The starting design is a 123-residue nanobody (VHH) that sits with its CDR loops against a helical patch of a putative LuxR-family transcriptional regulator from Cyanophyceae.

Target sequence: MAQPGPAFPGPSPAFSPGVSAAGTPPVATPAEARVLGLVCRGHSNRDIATALVVSVRTVESHISSLLAKTGCRNRTQLLIWALSAE

Starting design: QVQLQESGGGLVQPGGSLRLSCAASGFTSDGYIDSWVRQAPGEGREWVSDIYSGKGLIFYADSVKGRFTIARDNVKNTLYLLMDSLKSDDTAVYYCARLEIQLGEGVTVREHWGQGTQVTVSS

Predicted complex (target, then binder):
Amino acid sequence: MAQPGPAFPGPSPAFSPGVSAAGTPPVATPAEARVLGLVCRGHSNRDIATALVVSVRTVESHISSLLAKTGCRNRTQLLIWALSAE
Amino acid sequence: QVQLQESGGGLVQPGGSLRLSCAASGFTSDGYIDSWVRQAPGEGREWVSDIYSGKGLIFYADSVKGRFTIARDNVKNTLYLLMDSLKSDDTAVYYCARLEIQLGEGVTVREHWGQGTQVTVSS
């Protein structure tokens, strides 16, 4: 019976600017990277806030920052951006 | 019909190196995130590393950063975890996982897990 602790694959690791191996601009902060990973798994902002022990407002701020940094208009575009070859 | 199959685990001395493999078959989605996740005896699952399709964004847990390298061979459809400078704390069952993401009218997410491969770093 699979019951991982807090039911998540763990959050993405901390990384600093310039440590991305993907060759795209390494724009995500560690907190933003954790949020992005959970967004990609289909979690709501409330679920993400619970998992990371932060407020929903903080999660929204991270998503807004990711949208601004990537030029994406919404979560779906952010997912496409993260998964696409560009 | 989709399948993830890990291999390459074993017994290794502290300071040693090991390469884990995860063969992926039956997947047709353009978008996915491949992950390594480990579970030590008596512990919950600990996320280790991600590699995204497309741009190939890579993330590591702090506990393995600088020692482990995730890589993907798209020709062989195989995910790797290269583990160097192994410590007793790295003893765990290592799972590969793929989060398959399908973009259509909406976003469909399917999570797939392998069976796991045991890594033991003997003291």

Every structure and binding outcome here comes from prediction, not measurement. Numbering is sequential along each chain and follows no antibody scheme.

CDR2 supplies much of the interface. Binder S53, G54 and K55 hydrogen-bond to the target backbone between W81 and S84, and K55 forms a salt bridge with target E86. Binder I33, Y52, L57 and I101 cover a nonpolar surface made of target C40, W81, A82 and L83. Binder W47 and F59 meet the target's proline-rich N-terminal loop. Each mutant is compared with the parent, meaning the best design so far.

The first mutant carries I33V and L57Y, and the predicted verdict is an impaired binder. In the parent, I33 rests on target C40 and L57 on target W81 and A82. The mutant cannot be placed reliably, and the effects of the two changes cannot be separated.

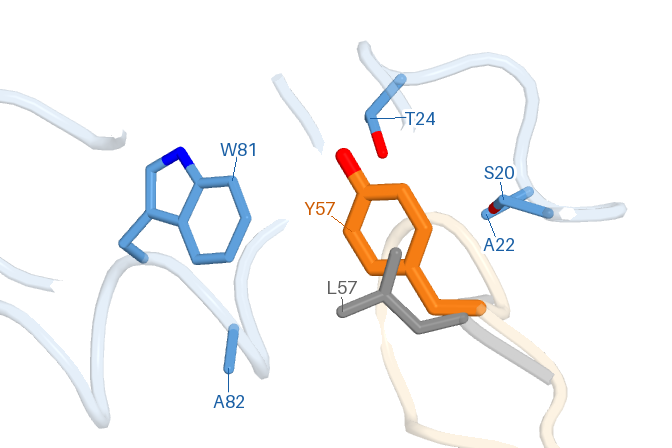
L57Y laid onto the parent's pose near target W81 and A82, with the old side chain gray, the new one orange and target residues blue. In every panel, a dashed line is a polar contact in that particular model; the text goes by what most predictions agree on, which may be fewer bonds.

Relative to the parent, K55F is predicted to disfavor complex formation. The lysine bonds to the backbone of target W81 and S84 and pairs with E86. Phenylalanine has no charge or side-chain donor, which probably explains the loss, though its pose is uncertain.

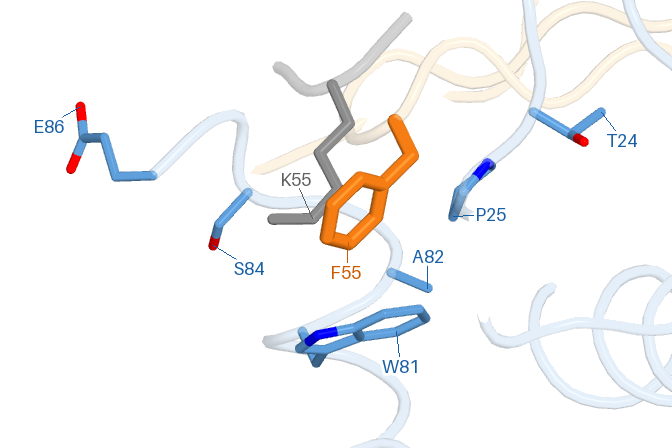
K55F beside target W81, S84 and E86.

Following G31R, the modelled complex is far more stable. In CDR1, glycine only grazes target L83, whereas arginine lies against it, plausibly using its long aliphatic stem. Binder Y60 and W113 also gain contacts with target S16 and P6, respectively. This mutant becomes the parent.

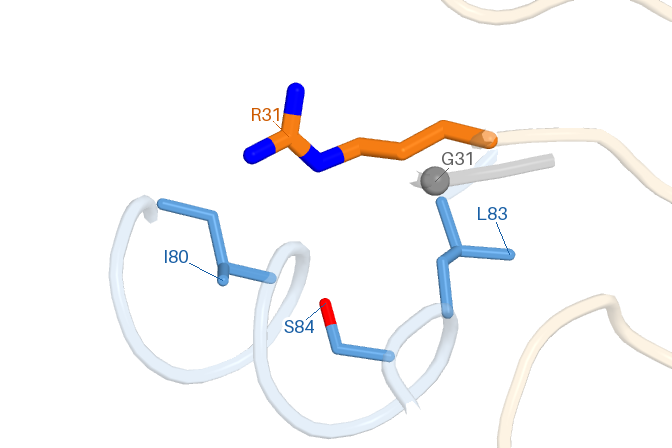
G31R beside target I80, L83 and S84.

Given S53Y and K55M, the mutant is expected to fall far short of the parent in binding. S53 bonds to the backbone of target L83, and K55 to that of W81, S84 and E86. No dependable pose emerges, but tyrosine may crowd this helix end, and methionine cannot replace lysine's side-chain bonds.

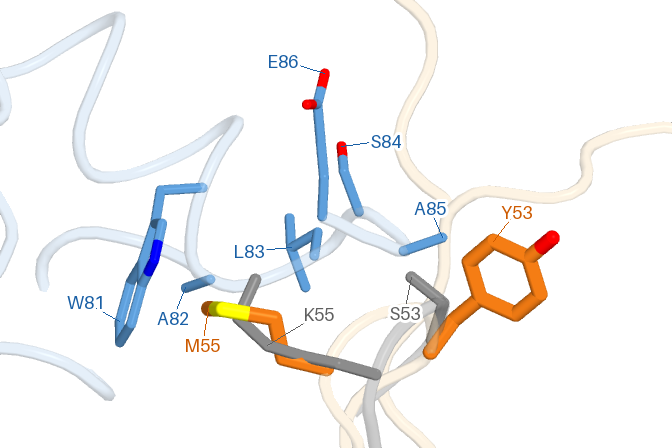
S53Y and K55M laid onto the parent's pose, with target W81 through E86.

I101L on this target is, by prediction, a large impairment. Both isomers touch target L79 and L83 from CDR3, so the local contacts do not explain it. Binder W47, L103 and W113 lose contacts with target S12, L79 and P6, respectively, suggesting that the altered branching is felt further away.

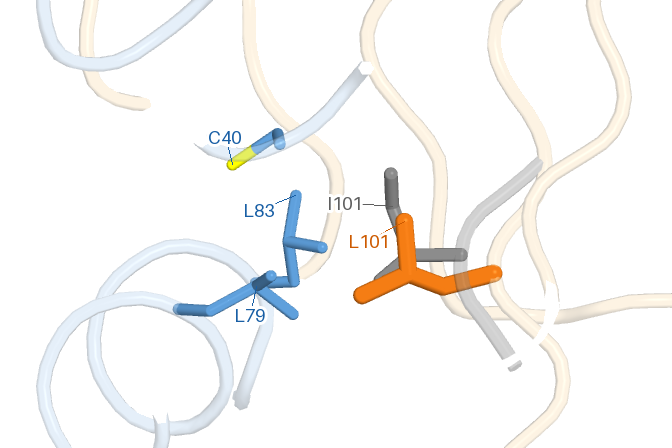
I101L near target C40, L79 and L83, with the parent laid onto the new pose.

The mutant with L57Y and F59L shows greatly reduced predicted binding. L57 nestles against target P25, W81 and A82, and F59 against target F15 and A33. With no reliable placement, crowding at 57 and the loss of a ring at 59 both remain possible causes.

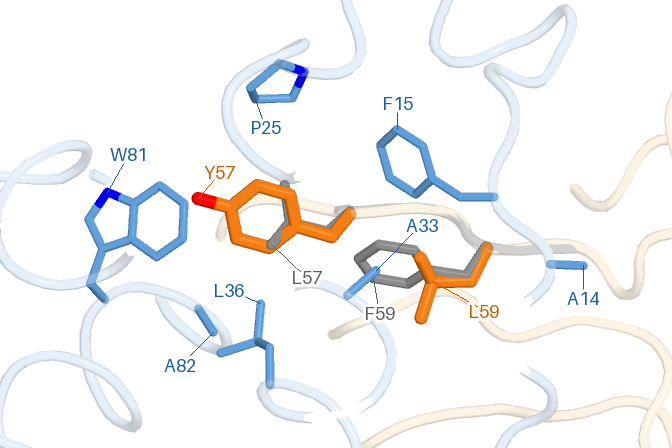
L57Y and F59L laid onto the parent's pose, with target F15, A33, W81 and A82.

For Y52L with K55M, the computed verdict is a severely impaired binder. The changes remove a ring that covers target C40, A82 and L83 and an amine that bonds to the nearby target backbone. Either could matter, and the new contacts are unresolved.

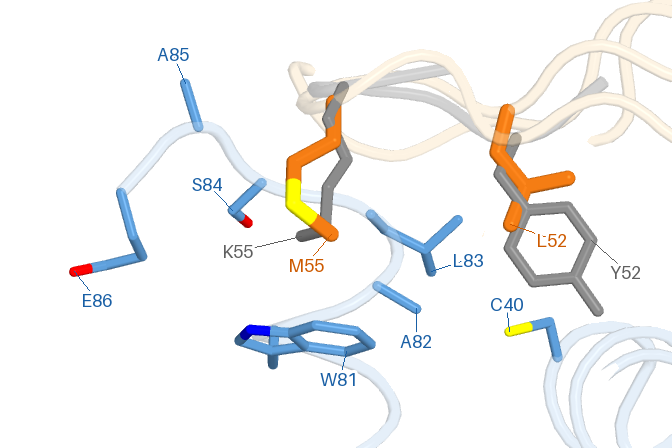
Y52L and K55M beside target C40 and W81 through E86.

Compared with the parent, D30E with S53M is predicted to strongly disfavor the complex. D30 only brushes target L83, while S53 hydrogen-bonds to its backbone. Losing the serine hydroxyl seems the likelier cause, but neither change is isolated and the mutant's position is uncertain.

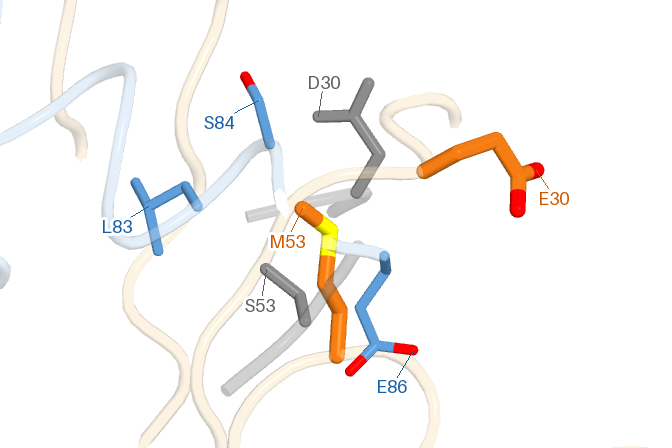
D30E and S53M beside target L83, S84 and E86.

After I58L and F59I, the modelled complex is much less stable. I58 lightly touches target S16 and G18, while F59 lies against target F15 and A33. Isoleucine may be a poor substitute for that flat ring, although there is no trustworthy pose to show it.

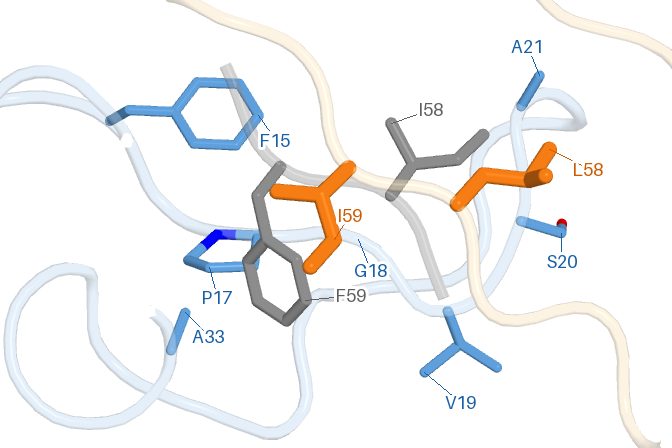
I58L and F59I beside target F15, G18 and A33.

With S53N and G54F, the mutant is expected to bind far less well than the parent. S53 bonds to target L83, and G54 skims target L83, S84 and A85. The mutant has no clear placement; a turn this close to the target backbone may lack room for larger residues.

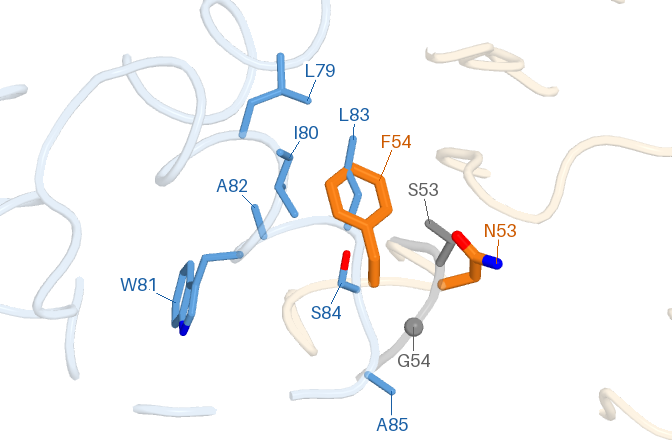
S53N and G54F laid onto the parent's pose, with target L79 through A85.

I33L with G56R is computed to be a major impairment. I33 contacts target C40 and L83, while G56 has no lasting partner. Leucine might fit poorly, or CDR2 might need glycine's flexibility, but no settled pose is available to decide.

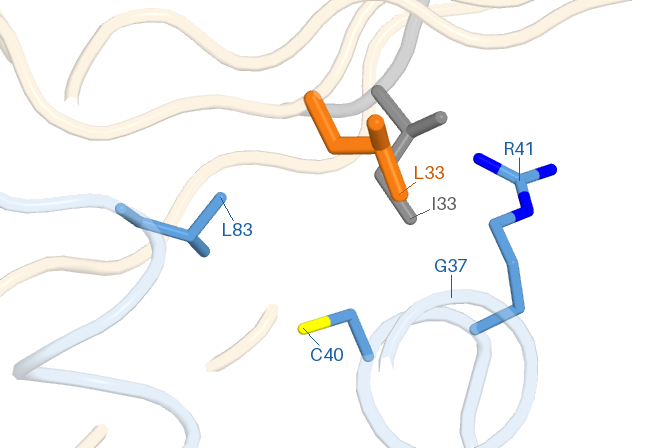
I33L beside target C40, R41 and L83.

The mutant with I33V and G56L shows sharply reduced predicted binding. Valine shortens the side chain facing target C40 and L83, and leucine adds bulk to the CDR2 turn. The pose is again uncertain. Both replacements of G56 fare badly, which hints at a structural role, though neither comes alone.

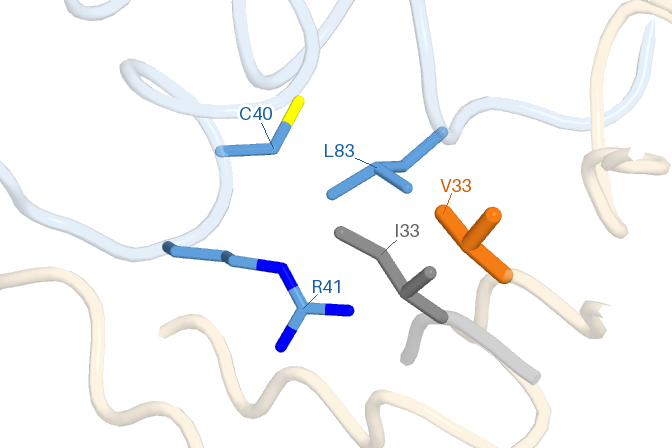
I33V beside target C40, R41 and L83.

For Y52T with L99Y, the predicted verdict is a weaker binder. T52 keeps target L83, gives up C40 and bonds to the backbone of A82. Y99 leans on target R41, which leucine hardly reaches. The pose shifts, bringing binder F59 onto target L36 and G37, but contacts lost with target S12, L79 and A85 may outweigh these gains.

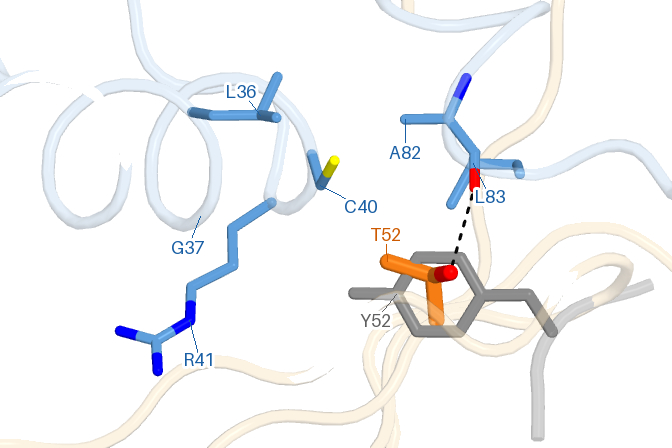
Y52T beside target C40, A82 and L83.

Relative to the parent, Y52T with K55R is predicted to favor complex formation. T52 retains contact with target C40 and L83 and adds a hydrogen bond to the A82 backbone. R55 keeps the bonds to target W81 and S84 and forms a salt bridge with E86, where the parent's lysine bonds to the backbone. The pose shifts, and binder F59 again gains target L36 and G37. The added polar pairing plausibly helps, though neither change earns the credit alone. Both are carried forward.

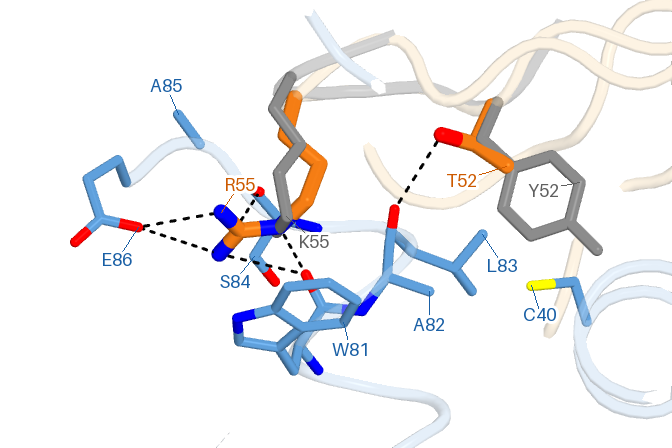
Y52T and K55R near target C40, A82 and E86, with the parent laid onto the new pose.

Following I58Y, the modelled complex is about equally stable. Isoleucine skirts target V19 and S20, whereas tyrosine settles on target F15. As the pose shifts, binder L57 leaves target P25 and binder L103 leaves target L79, perhaps cancelling the gain. The parent stays.

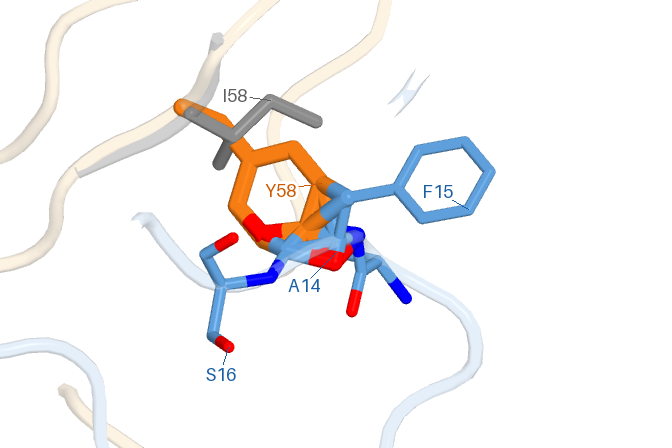
I58Y near target A14, F15 and S16, with the parent laid onto the new pose.

Given D30I and I33V, the mutant is expected to surpass the parent in binding. Local contacts do not explain why: position 30 still only grazes target L83, and V33 keeps target C40 but loses L83. The benefit may lie elsewhere, as binder Y60 gains a backbone hydrogen bond with target S16, and binder L99 and E111 reach target F8. Both changes enter the parent, so valine at 33 is acceptable in this setting.

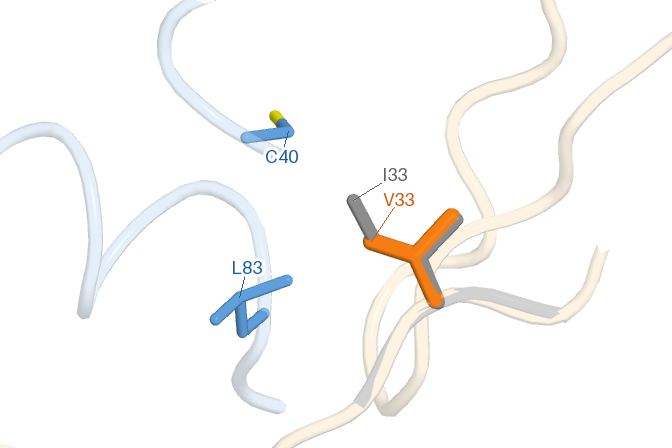
I33V near target C40 and L83, with the parent laid onto the new pose.

L99Y alone is predicted to be a large impairment. Leucine touches both target F8 and R41, while tyrosine keeps only R41. The pose shifts, and binder W47, Y60 and D62 lose their respective contacts with target F15, S16 and A14. The bulkier ring may pry the framework away from this loop.

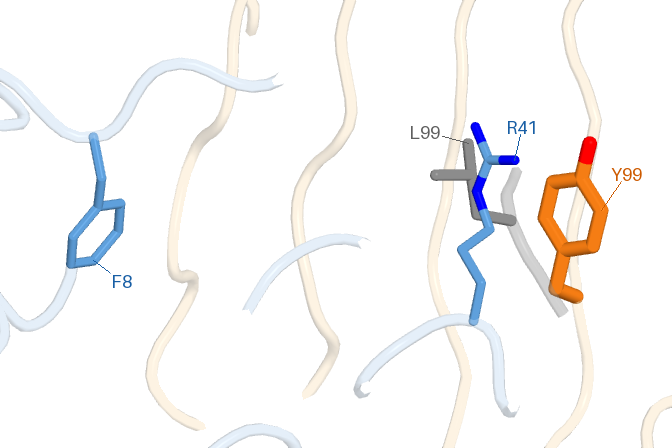
L99Y beside target F8 and R41.

The R55L mutant shows much weaker computed binding. Leucine rests on target W81 and A85 but loses arginine's hydrogen bonds and its salt bridge to target E86. The binder moves and sheds contacts with target A14, F15 and S16. As with phenylalanine and methionine here, nonpolar bulk appears unable to replace a charged donor.

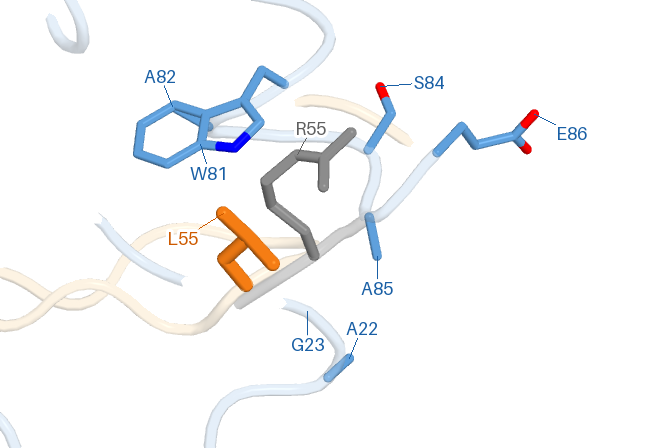
R55L beside target W81, S84, A85 and E86.

The best design overall carries D30I, G31R, I33V, Y52T and K55R. It is predicted to bind far better than the start, with a confidently modelled interface.

Final design: QVQLQESGGGLVQPGGSLRLSCAASGFTSIRYVDSWVRQAPGEGREWVSDITSGRGLIFYADSVKGRFTIARDNVKNTLYLLMDSLKSDDTAVYYCARLEIQLGEGVTVREHWGQGTQVTVSS

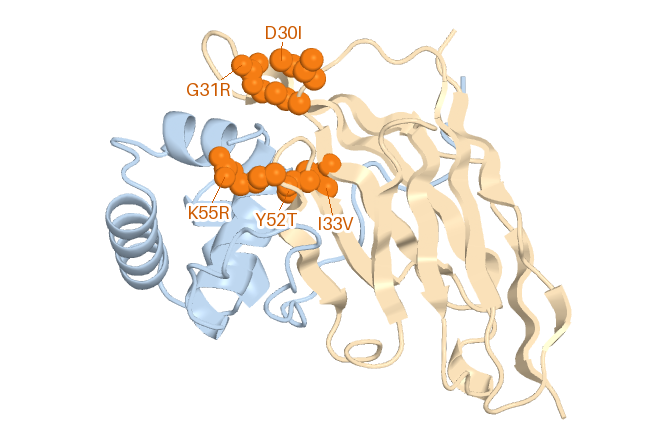
The whole final complex, with the target pale blue, the binder pale orange and side chains that differ from the start as orange spheres.

The predictions favor a binder that covers target C40 and L79 through L83 while hydrogen-bonding to the backbone at the end of that helix. On the binder, this means a long side chain such as arginine at 31, small hydroxyl residues at 52 and 53, and a positive donor at 55 within reach of target E86. Threonine at 52 is favored only as tested alongside R55. Binder V33, L57, F59, I101 and L103 supply nonpolar packing, L99 spans target F8 and R41, and the backbone of I58, Y60 and D62 holds the target's N-terminal loop.

The clearest things to avoid are a nonpolar residue at binder position 55, tyrosine at 99 and leucine at 101. Paired changes also argue, less directly, against enlarging S53, G54, G56 or L57 and against removing the ring at 59.